Engineer: The target is a DUF2147 domain-containing protein: MKRLTTLLATATLTGLLSTTAMAASLNGTQWQSVDDKTKEKKAVIKMTESNGVVTGTIIKLNDASQAKEVCSKCEGSLKNKPIVGLPILTKLKADGSNSWSGGDLVDPESGKVYGGTVKLSEDGKTLKLTGNVKGMPFLKRSQTWTRVK

The starting design is a 72-residue minibinder: SKAKDALYKFIKRILEEIRKQIEEAEREREENPDDEEIVAAAEALIAALKSIAAYLFFKYLRGPFGHDPLDQ

Here is the predicted structure of the unmutated complex.
Amino acid sequence: MKRLTTLLATATLTGLLSTTAMAASLNGTQWQSVDDKTKEKKAVIKMTESNGVVTGTIIKLNDASQAKEVCSKCEGSLKNKPIVGLPILTKLKADGSNSWSGGDLVDPESGKVYGGTVKLSEDGKTLKLTGNVKGMPFLKRSQTWTRVK
Amino acid sequence: SKAKDALYKFIKRILEEIRKQIEEAEREREENPDDEEIVAAAEALIAALKSIAAYLFFKYLRGPFGHDPLDQ
């Protein structure tokens, strides 16, 4: 009867192991995009997460002459909004430990909206962005963004 | 320019029609899964439509990150 009390002391080790398993999070991370043609740095995007939804917002344009540009070709609530502060990635939800999908991706130069998918590298230093024509996911382009913060 | 905007609208209208025809071919395949001739014809049509759509997209549309090919 007194031997059963010693087995309860081992339960404390399992509590320490349960604090290490967290899904990857993009919240607060910042990413450097590039111009596809020139390969030069284009914008810095900050990721935020609220209620399981990830939003990517332009916080800086690398070309300082463009710092006050607006999205003149955007539609709806984004029309003529400043590009710095523009939510270009929206509606992203996790669909794996390092993958987010179901999002919208806005190209601020054309104002066009694409389907968006994001994959984080295992080392956490790169982000693969894929934009697709809505309804035709085989019509897609991808970019790799590098972590700034 | 109006000419470039009209071309983009035209290409997008073609892509939307291709999307619809792909969906119709997929539906025909799904409704006739044991008919090898229907399945083969649907898969060939889907592949051809996807190739045409890809050509139009990469030739004429910039996509989400890209340089607009018509601005050269």
């Amino acid at each position: 009867m007194k031997r059963l009390t010693t087995l309860l002391a081992t339960a404390t080790l399992t509590g320490l192991l349960s604090t290490t398993a967290m899904a990857a999070s993009l919240n607060g991370t910042q990413w450097q995009s590039v111009d596809d043609k020139t390969k030069e740095k284009k914008a810095v995007i900050k990721m935020t997460e609220s209620n399981g939804v990830v939003t990517g917002t332009i916080i800086k344009l690398n070309d300082a002459s463009q710092a006050k540009e607006v999205c003149s070709k955007c539609e709806g609530s984004l029309k003529n909004k400043p590009i710095v502060g523009l939510p270009i990635l929206t509606k992203l939800k996790a669909d794996g430990s390092n993958s987010w999908s179901g999002g919208d991706l806005v190209d601020p130069e054309s104002g066009k909206v694409y389907g968006g998918t994001v994959k984080l590298s295992e080392d956490g230093k790169t982000l693969k962005l894929t934009g697709n024509v809505k309804g035709m996911p085989f019509l897609k382009r991808s970019q790799t963004w590098t972590r700034v913060k | 320019s109006k000419a470039k905007d009209a071309l983009y609208k035209f290409i997008k209208r073609i892509l939307e029609e291709i999307r619809k025809q792909i969906e119709e071919a997929e539906r025909e395949r799904e409704e006739n899964p044991d008919d090898e001739e229907i399945v083969a014809a649907a898969e060939a049509l889907i592949a051809a439509l996807k190739s045409i759509a890809a050509y139009l997209f990469f030739k004429y549309l910039r996509g989400p990150f890209g340089h607009d090919p018509l601005d050269q």

Where do they meet?

Analyst: Two binder helices lie against target residues including Lys112, Met136, Phe138 and Leu139. The loop after them reaches target strands carrying Leu105, Tyr114, Leu129 and Arg141. All structures and binding effects here are computed, not measured.

Engineer: Would F65S leave the binder binding any differently from the starting design?

Analyst: Yes, far more weakly, by prediction. The binder's loop residue Phe65 nestles against target Leu105, Leu129 and Arg141 through Gln143. Serine has no comparable nonpolar surface, and the variant cannot be placed reliably.

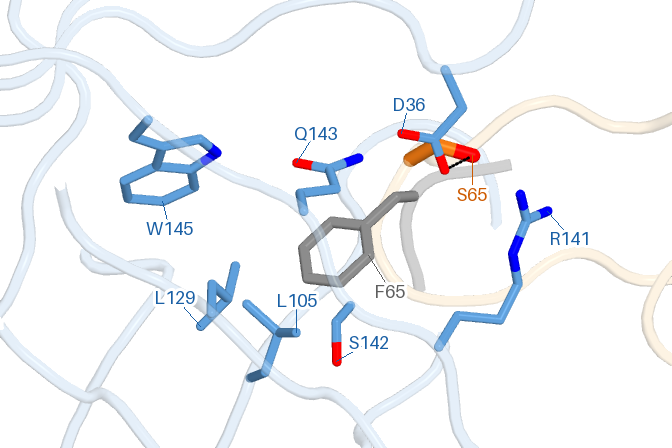
F65S near target Leu105, Leu129 and Arg141, with the old side chain gray, the new one orange and target residues blue. Dashes in these pictures mark polar contacts in a single prediction; some don't hold up in repeat predictions, and the text doesn't count them.

Engineer: Does F65K tend to improve or spoil binding?

Analyst: It is predicted to spoil it badly. No dependable pose emerges; lysine's charge probably suits the target leucines poorly.

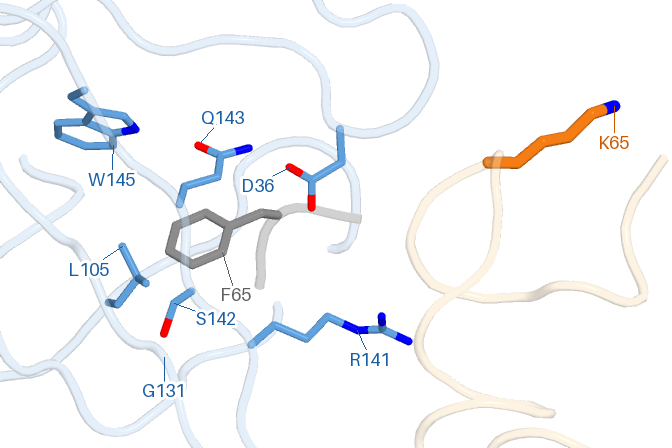
F65K laid onto the earlier pose, near target Leu105 and Arg141.

Engineer: What is the net effect of F65Y?

Analyst: A predicted loss. Tyrosine keeps the ring, but its hydroxyl may be hard to accommodate. The pose is too uncertain to tell.

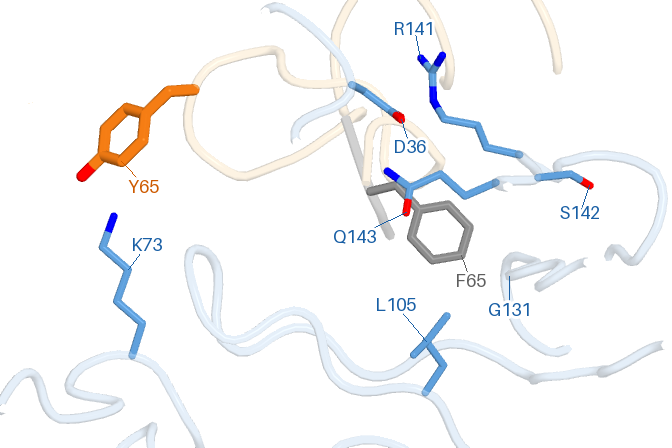
F65Y laid onto the earlier pose, near target Leu105 and Gln143.

Engineer: Would A54L bind any differently?

Analyst: Yes, more weakly, as modelled. Ala54, in the binder's second helix, only grazes target Leu139. Leucine may crowd that spot, though no reliable pose confirms this.

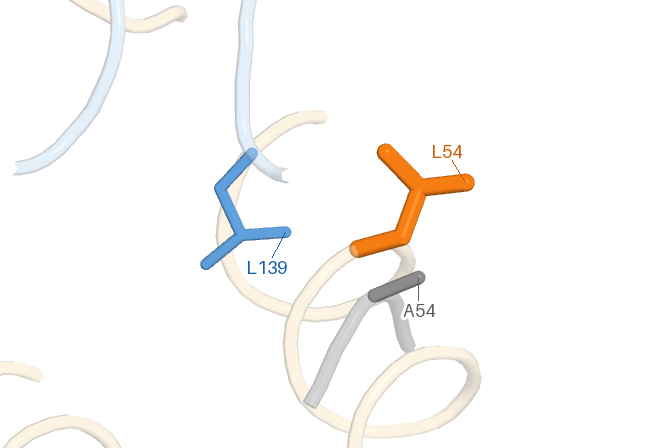
A54L beside target Leu139.

Engineer: Tell me whether K12E improves or spoils binding.

Analyst: It is predicted to improve it, and this becomes the working design. Lys12, in the binder's first helix, lies against target Lys112, a like charge. Glutamate keeps the contact and adds a salt bridge. Binder Asp5 also pairs with target Lys73, while binder Gly63 loses a backbone hydrogen bond to target Tyr114.

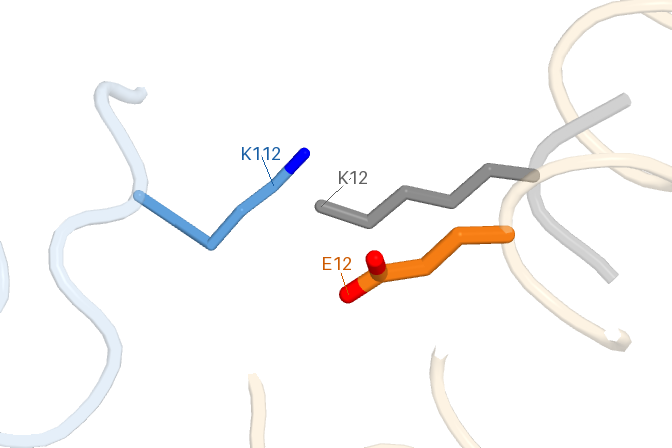
K12E beside target Lys112.

Engineer: With K12E carried forward, what is the net effect of F65S?

Analyst: Again a large predicted loss, with no trustworthy pose. The new salt bridges apparently cannot replace the ring's packing.

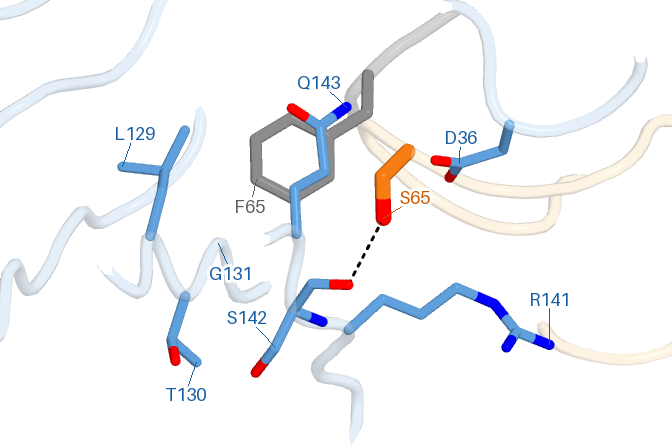
F65S near target Leu129, Arg141 and Gln143.

Engineer: Would G63S bind differently from the working design?

Analyst: Yes, weaker binding is expected. The binder's loop residue Gly63 makes only light contact. Serine hydrogen-bonds to target Asp36 and meets target Arg141, but binder Phe65 loses its packing against that arginine, as does binder Glu12 against target Lys112. The loop may need glycine's backbone freedom.

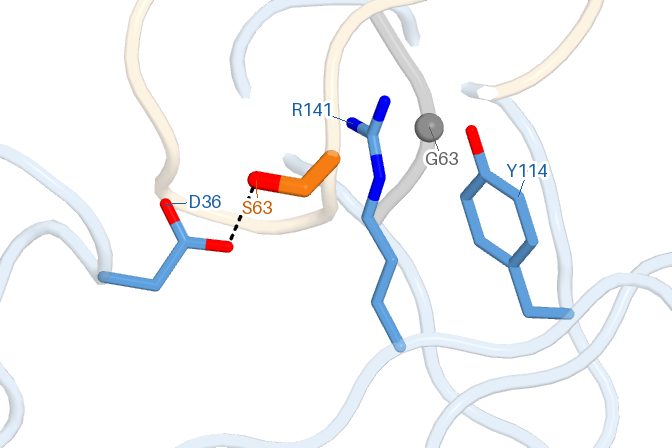
G63S near target Asp36, Tyr114 and Arg141.

Engineer: Does F57I tend to improve or spoil binding?

Analyst: It spoils predicted binding severely. Phe57, in the binder's second helix, rests on target Val133, Leu139 and Arg141. Isoleucine yields no credible placement, suggesting that hydrophobicity alone is insufficient.

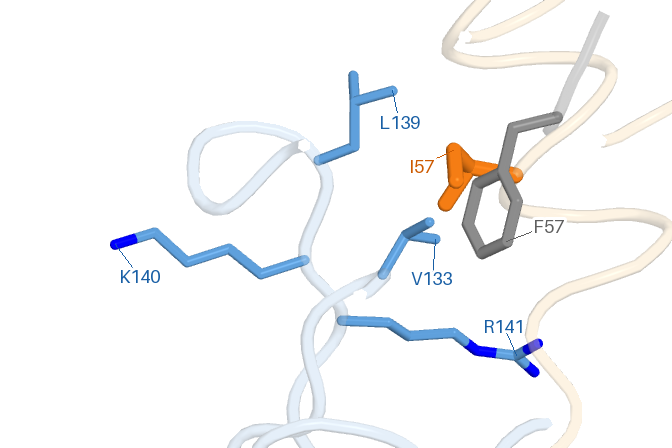
F57I near target Val133, Leu139 and Arg141.

Engineer: What is the net effect of F57A?

Analyst: A computed loss, though smaller than with isoleucine. Alanine still touches target Leu139 and gains a backbone hydrogen bond to Arg141, but no longer reaches Val133. It may suit the helix better than isoleucine, which branches next to the backbone.

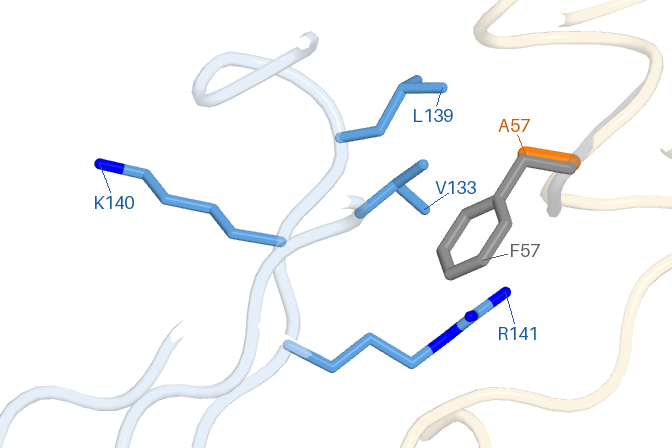
F57A near target Val133, Leu139 and Arg141.

Engineer: Would E12Q bind any differently?

Analyst: Yes, more weakly, by prediction. Glutamine keeps the contact with target Lys112 but loses the salt bridge. Since it is about glutamate's size, this trial points to the negative charge as what helps.

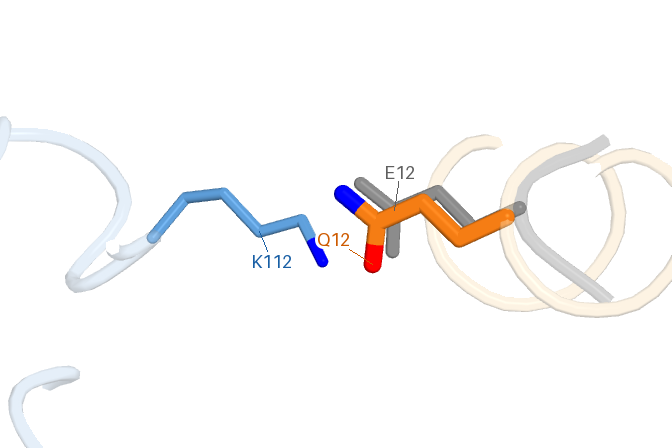
E12Q beside target Lys112.

Engineer: Tell me whether R62P improves or spoils binding.

Analyst: It is predicted to improve it greatly, and joins K12E in the working design. The binder's loop residue Arg62 forms a salt bridge with target Glu109, whereas proline merely brushes target Arg141. However, binder Phe65 gains packing and a backbone-to-backbone hydrogen bond with target Asp36, and binder Leu15 meets target Leu139, although some other loop contacts go. Proline plausibly stiffens the loop in a favorable shape.

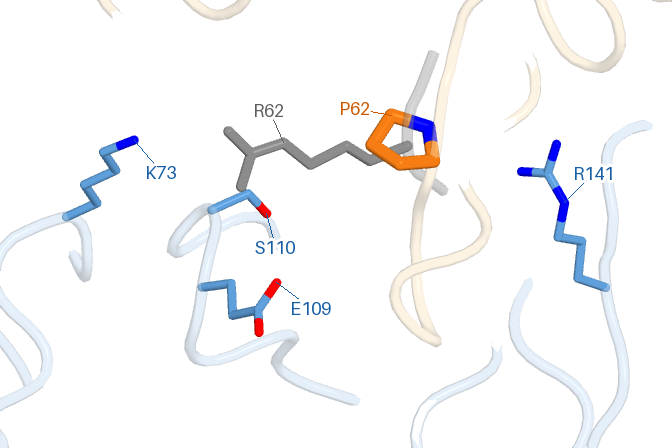
R62P near target Glu109 and Arg141.

Engineer: What is the net effect of F57V on that design?

Analyst: A large predicted loss. Valine keeps target Val133 and Leu139 but misses Lys140 and Arg141, and binder Leu61 loses its backbone hydrogen bond to that arginine. As with isoleucine, branching in the helix may compound the loss of the ring.

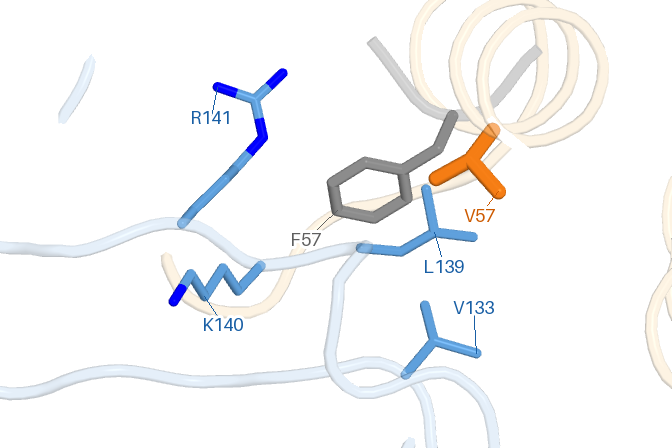
F57V near target Val133, Leu139, Lys140 and Arg141.

Engineer: Would G66W bind any differently?

Analyst: Yes, more weakly, as modelled. The binder's loop residue Gly66 bonds backbone to backbone with target Lys37. Tryptophan instead reaches target Lys42, Ala43, Ile58 and Pro108, while binder Phe65 leaves target Asp36 and binder Asp68 loses its salt bridge to target Lys37. The new packing seems not to repay those losses.

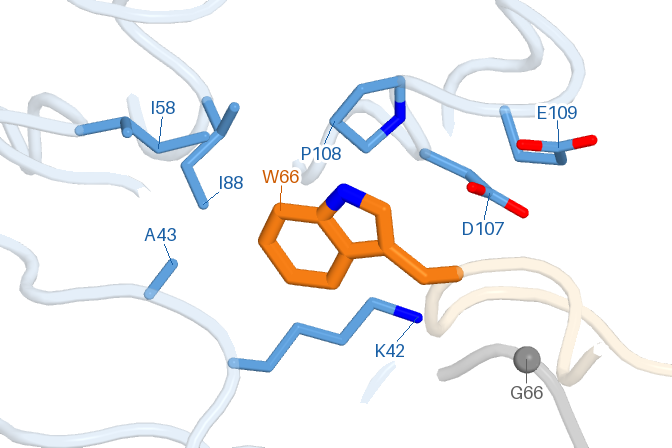
G66W near target Lys42, Ala43, Ile58 and Pro108.

Engineer: Does F58D tend to improve or spoil binding?

Analyst: It seems to do neither in the predictions, and is not carried forward. Phe58, in the binder's second helix, only skims target Phe138, Lys140 and Arg141, and aspartate only skims that arginine. Contacts gained and lost elsewhere may balance.

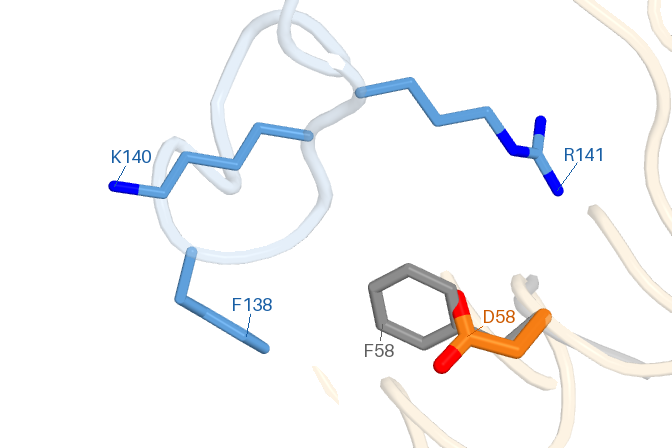
F58D near target Phe138, Lys140 and Arg141.

Engineer: What is the net effect of F65E?

Analyst: A large computed loss. Glutamate holds none of the ring's contacts steadily, and the binder shifts, its Ala53 parting from target Leu139. Burying a charge beside the target leucines is probably too costly.

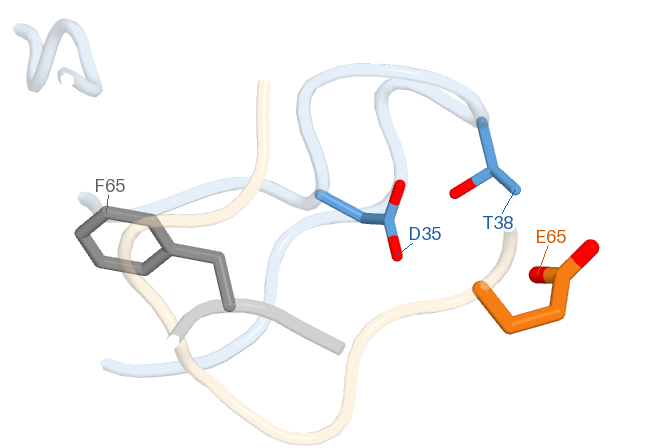
F65E near target Asp35 and Thr38, with the old binder laid onto the new pose.

Engineer: Would F65N bind any differently?

Analyst: Yes, far weaker binding is expected. Asparagine touches target Gln143 and makes a backbone hydrogen bond to target Lys42, but loses both leucines. Polar contacts appear to be a poor substitute.

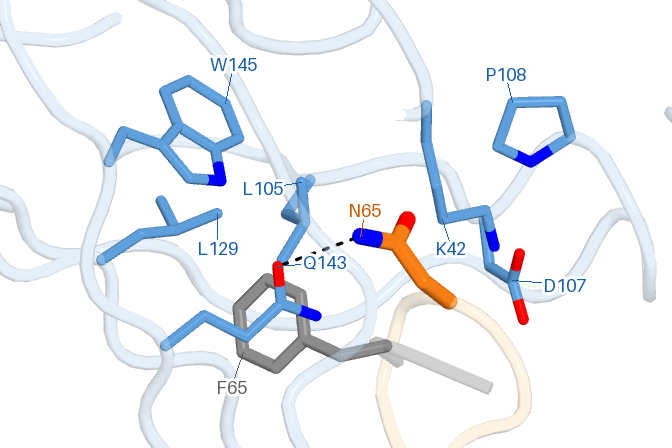
F65N near target Lys42, Leu105, Leu129 and Gln143.

Engineer: Tell me whether F65A improves or spoils binding.

Analyst: It is predicted to spoil it badly. Alanine engages only target Gln143, through packing and a backbone hydrogen bond. It is nonpolar but presumably too short to reach the leucines.

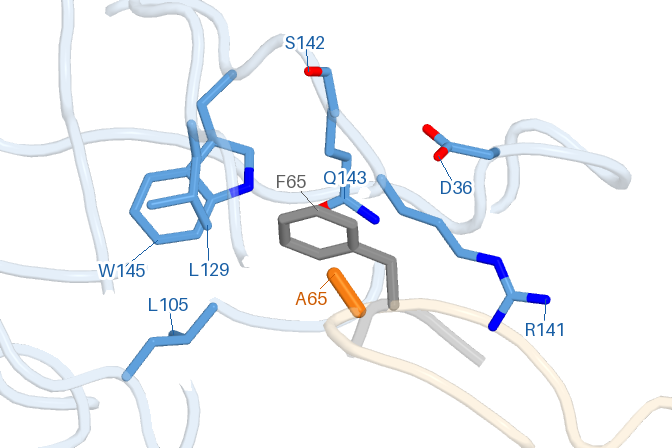
F65A near target Leu105, Leu129 and Gln143.

Engineer: What is the net effect of P64L?

Analyst: A large predicted loss. The binder's loop residue Pro64 fits against target Leu105, Tyr114 and Gly131. Leucine trades Gly131 for Arg141 and bonds through the backbone to target Gln143, but binder Gly63 and Phe65 lose backbone hydrogen bonds to target Arg141 and Asp36, respectively. Proline's ring likely holds its neighbors in position.

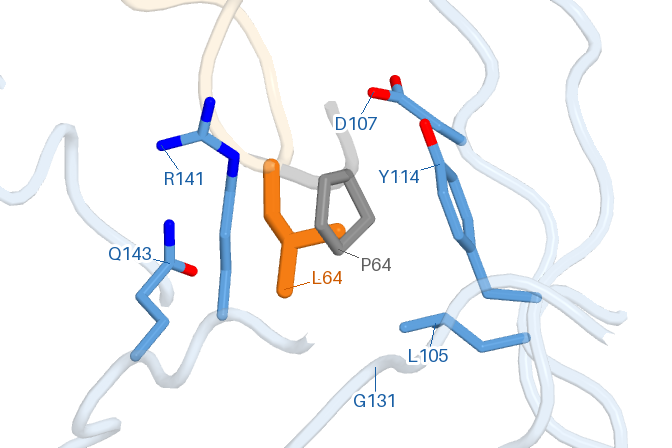
P64L near target Leu105, Tyr114, Gly131 and Arg141.

Engineer: Which design is best overall?

Analyst: The one carrying the changes K12E and R62P, predicted to bind far better than the start, with a confidently modelled interface: SKAKDALYKFIERILEEIRKQIEEAEREREENPDDEEIVAAAEALIAALKSIAAYLFFKYLPGPFGHDPLDQ

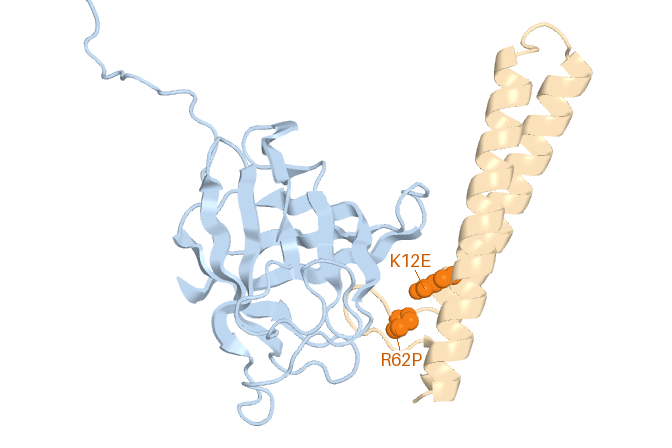
The final complex, target pale blue and binder pale orange, with the K12E and R62P side chains as orange spheres.

Engineer: What does this target want from a binder?

Analyst: The predictions favor two phenylalanines: binder Phe65 against target Leu105, Leu129 and Arg141 through Gln143, and binder Phe57 across target Val133 and Leu139 through Arg141. They favor a binder loop with Pro62, Gly63, Pro64 and Gly66, whose backbone bonds to target Asp36, Lys37 and Arg141. They also favor glutamate at binder position 12, facing target Lys112, although the final model shows that contact without the salt bridge.

On the binder, they disfavor small, polar or charged residues at 65, and even tyrosine; alanine and especially valine or isoleucine at 57; leucine at 54 or 64; serine at 63; and tryptophan at 66. Position 58, which makes little contact, tolerates aspartate.